The starting design is a 64-residue minibinder that lays its first strand alongside a strand of its target, the bacterial UPF0260 protein BSPLISOX_3029. All structures and binding outcomes here are computed predictions, and none comes from an assay.

Target sequence: MKDKFWQELSLSEMTRTQWESLCDGCGRCCLHKIEDEDTNEIYFTDVACRYLDEETCQCPHYKTRQSKVPDCLTIYPNWGKKFLWLPTTCAYRLLSENKPLFDWHPLISGDVNSVHLAGISVRGRTYRDDEIPQEEVYKHVINWVE

Starting binder: QFFIIFPGGGSRRMTVEEILEFIEYLMRTGGHRRLVRVLMRYLERNRDKMDSSQLERLRRLKRQ

Binder Gln1, Phe3 and Ile5 make backbone hydrogen bonds with target Glu37, Glu35 and Lys33, respectively. On the binder's first helix, Glu21, Phe22 and Tyr25 cover a patch formed by target Ile34, Tyr138, Lys139 and Val141, and the following loop sets binder His32 against target Val141 and Ile142. The second helix rests Leu35 on target Tyr43, while its Arg34 and Arg45 form salt bridges with target Glu41 and Asp38. Each trial mutates the template, meaning the best binder so far, and is compared with it.

Trial 1 introduces F3Y/F6Y, and predicted affinity rises. Both strand positions keep their aromatic rings and gain a hydroxyl. Binder Tyr3 holds the same contacts with target Glu35 and Glu37, while Tyr6 stays against target His32 and Gln134 and adds a hydrogen bond to the latter. That bond is a plausible source of the gain, though neither mutation is tested alone. This design becomes the template.

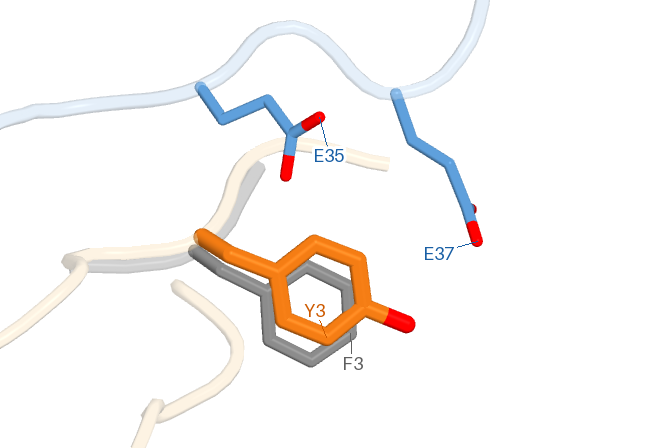
F3Y is shown near target Glu35 and Glu37, with the old side chain gray, the new one orange and target residues blue. These views use one predicted model apiece and draw its polar contacts as dashes; some don't hold up in repeat predictions, and the text doesn't count them.

Trial 2 makes I5L/H32N/V38A, which is predicted to be harmless but no improvement. Binder Leu5 reproduces isoleucine's contacts with target Lys33, Glu35 and Trp85. In the loop, the smaller Asn32 gives up histidine's contact with target Val141 and its hydrogen bond to Asn143, and binder Gly31 loses its bond to Asn143 too. Position 38 is peripheral with either side chain. The contacts do not explain why these losses go unpenalized, and the template stays.

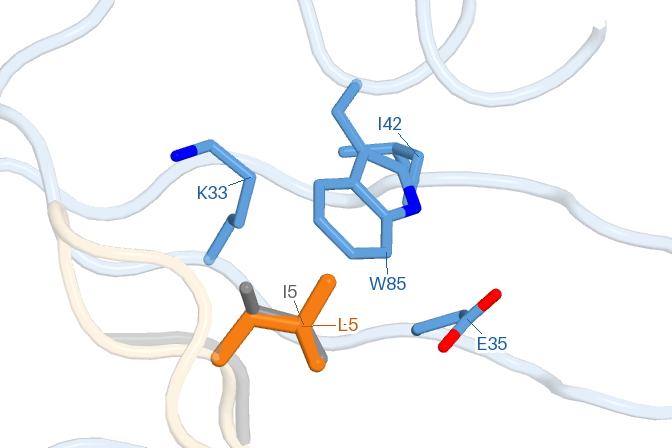
I5L is shown with target Lys33, Glu35, Ile42 and Trp85.

Trial 3, Y6K/L26Q/R45M, underperforms badly in silico. Binder Lys6 still meets target His32 but loses Gln134, and uncharged Met45 cannot keep the salt bridge to target Asp38. Binder Leu26 only grazed target Val141, yet with glutamine there, nearby Phe22 and Tyr25 lose their hold on target Ile34 and Lys139. A polar residue may unsettle this helix, but any of the three mutations could contribute.

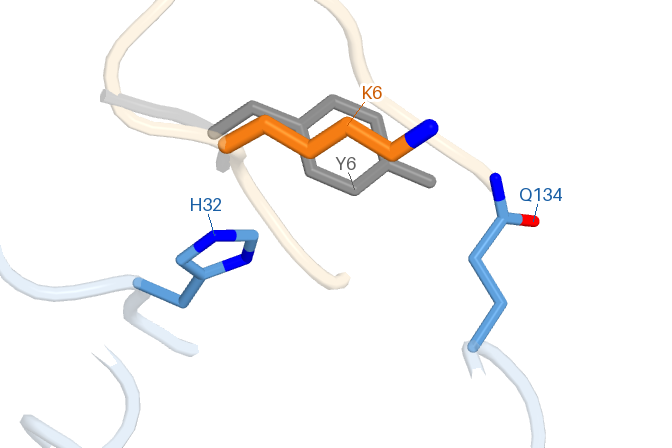
Y6K appears beside target His32 and Gln134.

Trial 4 brings Y3K/I4L/L35R, and predicted affinity falls sharply. The local contacts look favorable: binder Lys3 gains a salt bridge to target Glu37, Leu4 settles against target Ile34 and Val137, and Arg35 still meets target Tyr43. However, the binder's Gly31 and His32 lose contacts with target Asn143 and Val141, and its Arg34 loses a hydrogen bond to Tyr43. A charge at hydrophobic position 35 may disturb that region.

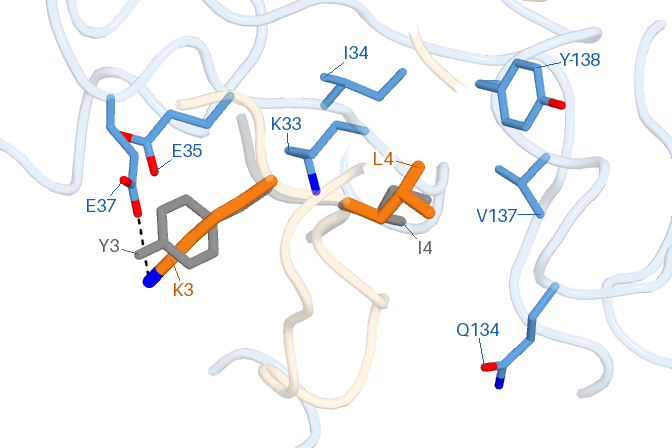
Y3K and I4L are drawn with target Lys33, Ile34, Glu35, Glu37, Gln134, Val137 and Tyr138.

In trial 5, I4W/Y25R is expected to hurt severely. The complex cannot be placed reliably, so there are no new contacts to read. In the template, binder Ile4 only brushes the target, whereas Tyr25 lies against target Lys139 and hydrogen-bonds to its backbone. Arginine there could be repelled by the lysine, or tryptophan could crowd the strand, and this trial cannot separate the two.

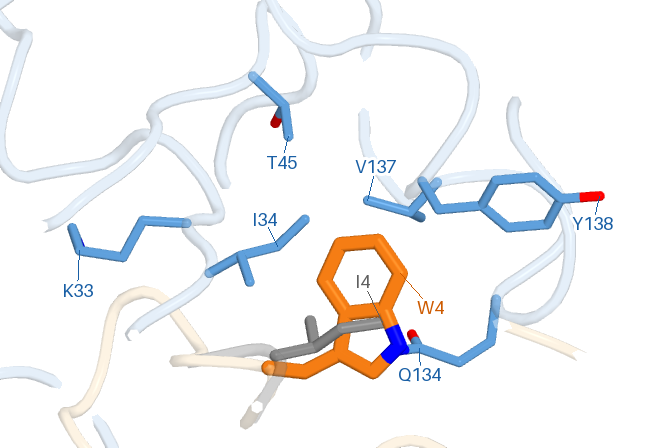
I4W is shown with target Lys33, Ile34, Thr45, Gln134, Val137 and Tyr138.

Trial 6 tests Y3F/Y6N/G8V, and predicted affinity holds about level. Binder Phe3 does what tyrosine did. Asn6 leaves target Gln134 but hydrogen-bonds to target His32, and Val8 trades glycine's backbone bond to target Cys72 for contact with Cys49 and Val69. These exchanges may roughly cancel, which suggests the bond to Gln134 is replaceable. The template is unchanged.

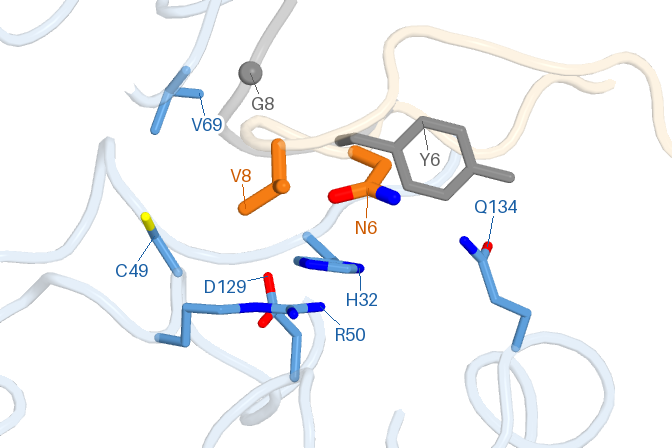
G8V and Y6N appear with target His32, Cys49, Arg50, Val69, Asp129 and Gln134, the old binder laid onto the new pose.

Trial 7 makes I5L/H32N, which underperforms in silico. Binder Leu5 again matches isoleucine's contacts, while Asn32 again lets go of target Val141 and Asn143, making the loop the likelier cause. Only the absence of V38A distinguishes this design from that of trial 2, so alanine there seems to offset the cost, for reasons the contacts leave unclear.

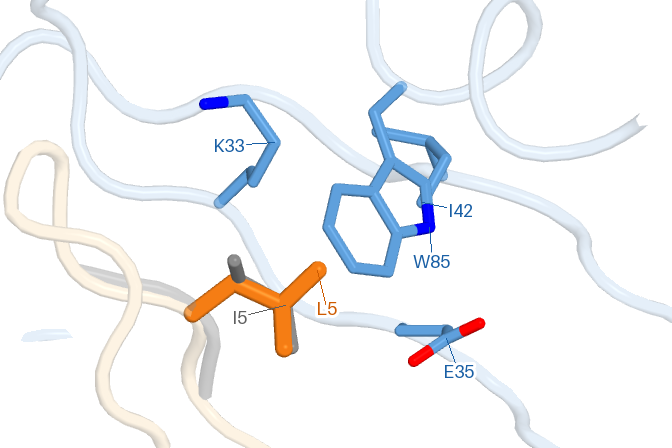
I5L is drawn among target Lys33, Glu35, Ile42 and Trp85.

Trial 8, Y6F/G10T/H32N, is predicted to be harmful. Binder Phe6 keeps its packing but has no hydroxyl to offer target Gln134. Thr10, in the second strand, gains contact with target Asp71 as neighboring Gly9 loses its backbone bond to that residue. Binder Asn32 finds no stable partner, adding to the suspicion that histidine suits this loop better.

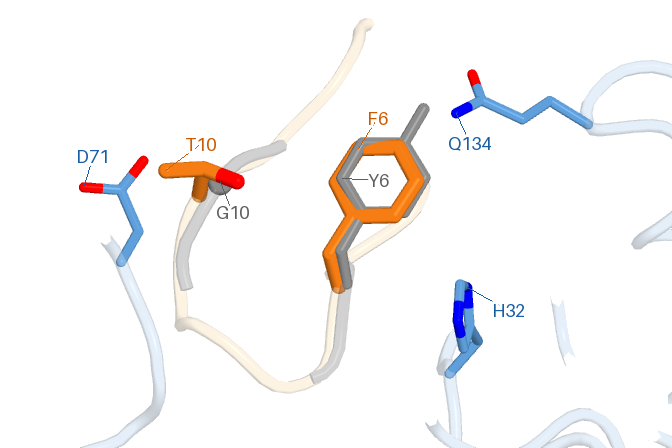
Y6F and G10T are shown with target His32, Asp71 and Gln134.

With E21K/L35V in trial 9, predicted affinity falls. Binder Lys21 lies against target Tyr138 in place of glutamate's hydrogen bond. Val35 still reaches target Tyr43, but the binder's Gly31 and His32 both lose their bonds to target Asn143. Valine is shorter than leucine and less suited to a helix, so it may shift the adjacent loop.

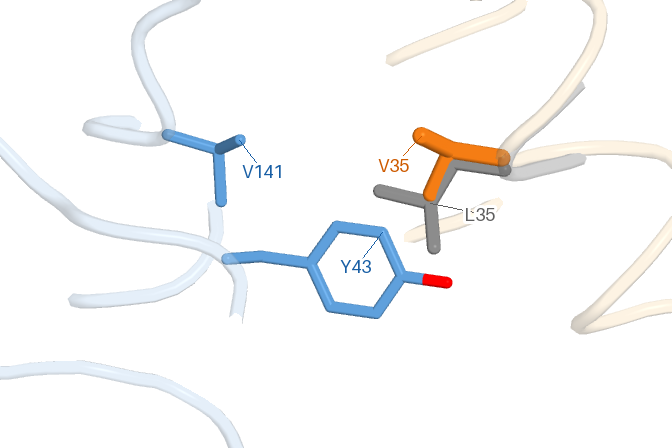
L35V appears with target Tyr43 and Val141.

Trial 10 introduces F22K/R34L/V38Y, which underperforms by a wide margin in silico. No dependable binding arrangement emerges. In the template, binder Phe22 fills the hydrophobic patch of target Ile34, Tyr138 and Val141, a poor place for a lysine's charge. Leucine at 34 also cannot form the salt bridge to target Glu41, and tyrosine adds bulk at 38, so the blame cannot be assigned.

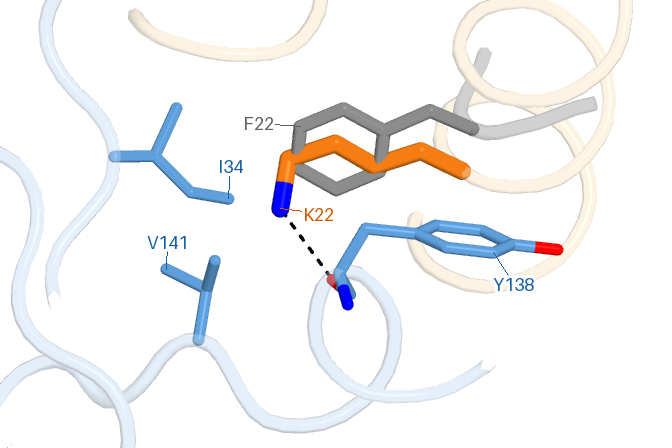
F22K is shown against target Ile34, Tyr138 and Val141.

Trial 11 makes I4E/G8D/E21I, and the set is expected to help. Binder Glu4 reaches target Val137, and Asp8 meets target Asp71 instead of bonding to the backbone of Cys72. Ile21 replaces a hydrogen bond to target Tyr138 with nonpolar contact, and binder Tyr25 now leans on that ring too, while losing its bond to the backbone of target Lys139. Better burial of Tyr138 could explain the gain, whereas two adjacent aspartates offer no obvious benefit. All three mutations enter the template.

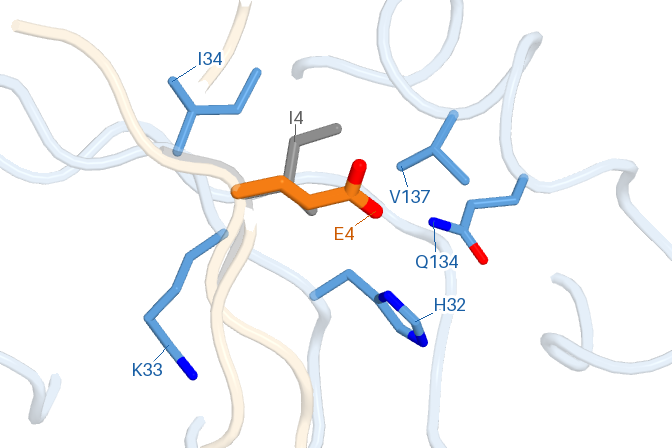
I4E is drawn with target His32, Lys33, Ile34, Gln134 and Val137.

Trial 12, Y6R/L26F/G31R, is expected to hurt. Binder Arg6 keeps target His32 but drops the bond to Gln134. Arg31 bonds to the backbone of target Val141, replacing glycine's link to Asn143. The larger Phe26 reaches target Tyr138 and Lys139, but binder Phe22 comes away from target Ile34, so the added ring may displace existing packing.

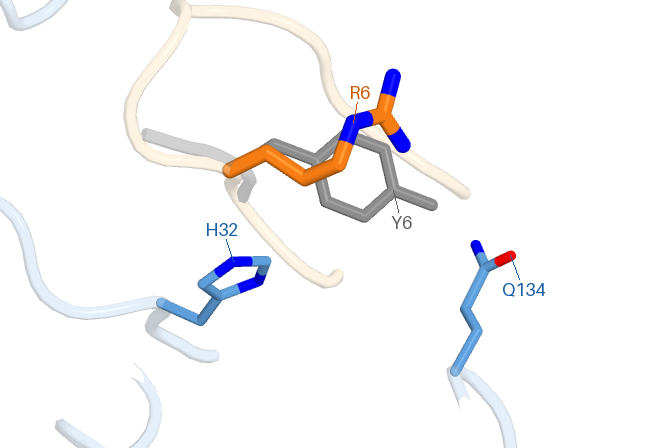
Y6R appears beside target His32 and Gln134.

Trial 13 tries E4D/D8L, and predicted affinity drops steeply. The binder's placement becomes too uncertain to interpret. Aspartate at 4 is shorter than the glutamate that reached target Val137 and is a poor strand former. Leucine at 8 brings bulk to the loop beside target Asp71, although valine was tolerated there in trial 6. Either could be responsible.

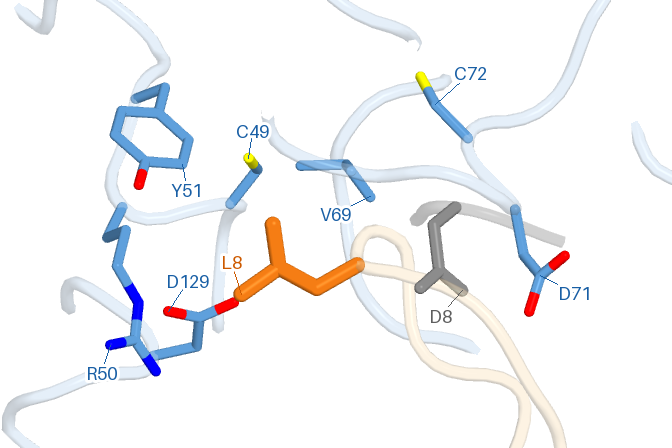
D8L is shown with target Cys49, Arg50, Tyr51, Val69, Asp71, Cys72 and Asp129.

In trial 14, I5A/Y25F/R45P is predicted to be very harmful. The modelled complex is again unreliable. Alanine removes most of the binder side chain that lay against target Lys33, Glu35 and Trp85. Proline at 45 removes the partner of target Asp38 and probably disrupts the second helix. Phenylalanine at 25 retains the ring that covered target Tyr138 and Lys139, so it seems the mildest change.

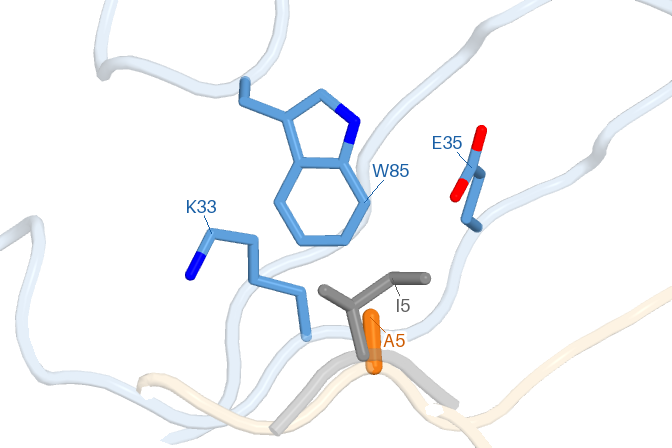
I5A is drawn with target Lys33, Glu35 and Trp85.

Trial 15 brings E4W/I5L/R34K, which outperforms the template in silico. Where glutamate met only target Val137, binder Trp4 spans Lys33, Ile34, Thr45, Val137 and Tyr138, joining the target's strand to its helix. Binder Phe2 also gains target Ile34, though Tyr6 loses its bond to Gln134. Leu5 preserves the earlier contacts and Lys34 keeps the salt bridge to target Glu41, so the large indole is the likeliest source of the gain. Its fit here also points toward Y25R as the problem in trial 5, though the template has since changed. All three mutations are carried forward.

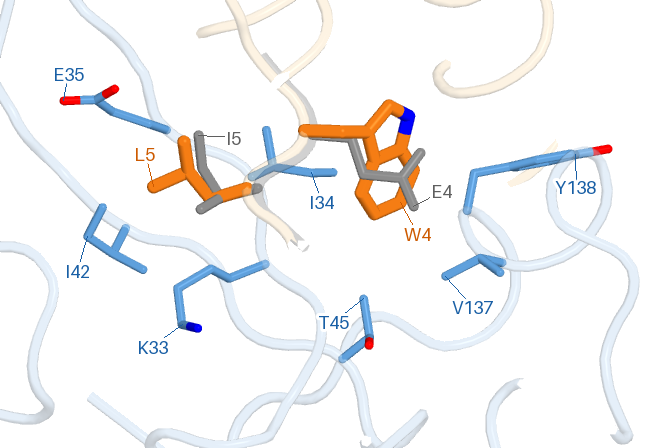
I5L and E4W appear with target Lys33, Ile34, Glu35, Ile42, Thr45, Val137 and Tyr138.

Trial 16 makes L26N/L35V, and predicted affinity declines. Binder Asn26 hardly engages the target, and Val35 still touches target Tyr43. The losses lie elsewhere: binder Trp4 leaves target Thr45, Phe22 leaves Ile34, and Gly31 loses its bond to Asn143. Both leucines may support the interface indirectly by holding the helices in position.

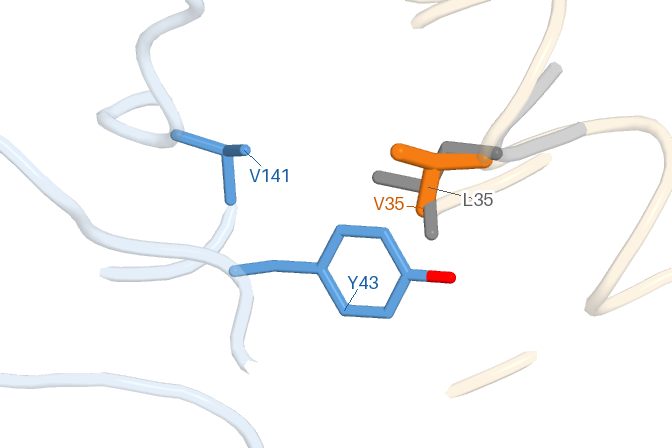
L35V is shown near target Tyr43 and Val141.

Trial 17, F2I/Y25R/L35V, is expected to hurt greatly. Binder Ile2 keeps target Asp36 but no longer reaches Ile34, while Val35 remains on target Tyr43. Arg25 stays on target Tyr138 but abandons Lys139 and bonds to the backbone of Glu135. Binder Trp4 shifts toward target His32, away from Lys33 and Tyr138. Losing the rings at 2 and 25 may loosen the whole hydrophobic cluster.

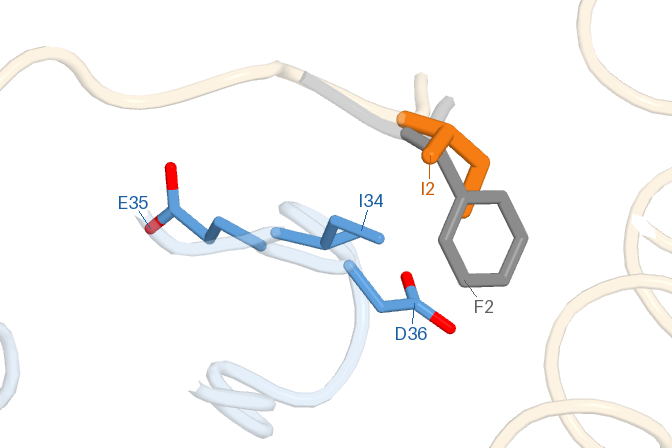
F2I is drawn with target Ile34, Glu35 and Asp36.

The best design overall is that of trial 15, which carries F3Y/I4W/I5L/F6Y/G8D/E21I/R34K relative to the start. It far outperforms the starting design in silico, and its interface is modelled with confidence.

Final binder: QFYWLYPDGGSRRMTVEEILIFIEYLMRTGGHRKLVRVLMRYLERNRDKMDSSQLERLRRLKRQ

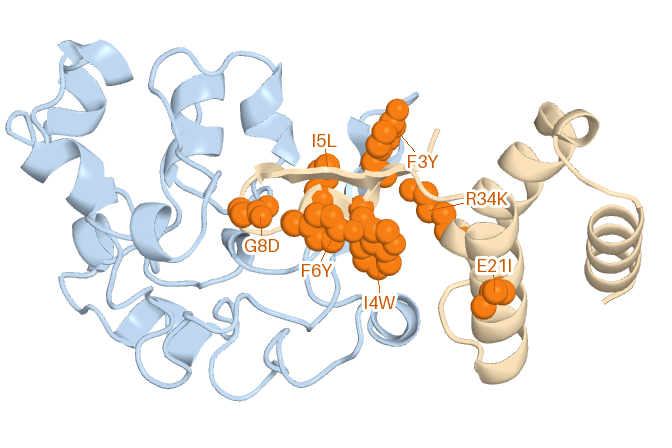
The final complex shows the target in pale blue and the binder in pale orange, with side chains that differ from the start as orange spheres.

For this target, the predictions favor a binder strand paired with target Lys33, Glu35 and Glu37, with aromatic residues at binder positions 2 and 3, tryptophan at 4, and leucine or isoleucine at 5. Position 6 does well with tyrosine and tolerates asparagine in one combination, and Pro7 sits against target Cys30, His32 and Cys49. The patch around target Ile34, Tyr138 and Val141 appears to want nonpolar cover from binder Ile21, Phe22 and Tyr25. Beyond it, the favored designs keep binder Gly31 and His32 beside target Asn143, arginine or lysine at 34 opposite target Glu41, and leucines at 26 and 35.

The predictions disfavor positive charge at binder positions 6, 21, 22 and 25, polar residues at 26, and replacements for Leu35. Shrinking position 5 and replacing Arg45 also accompany large predicted losses. Because these mutations all come in combinations, each warning is an inference. New contacts, even a salt bridge, often accompany lower predicted affinity when the surrounding packing or the loop at target Asn143 gives way.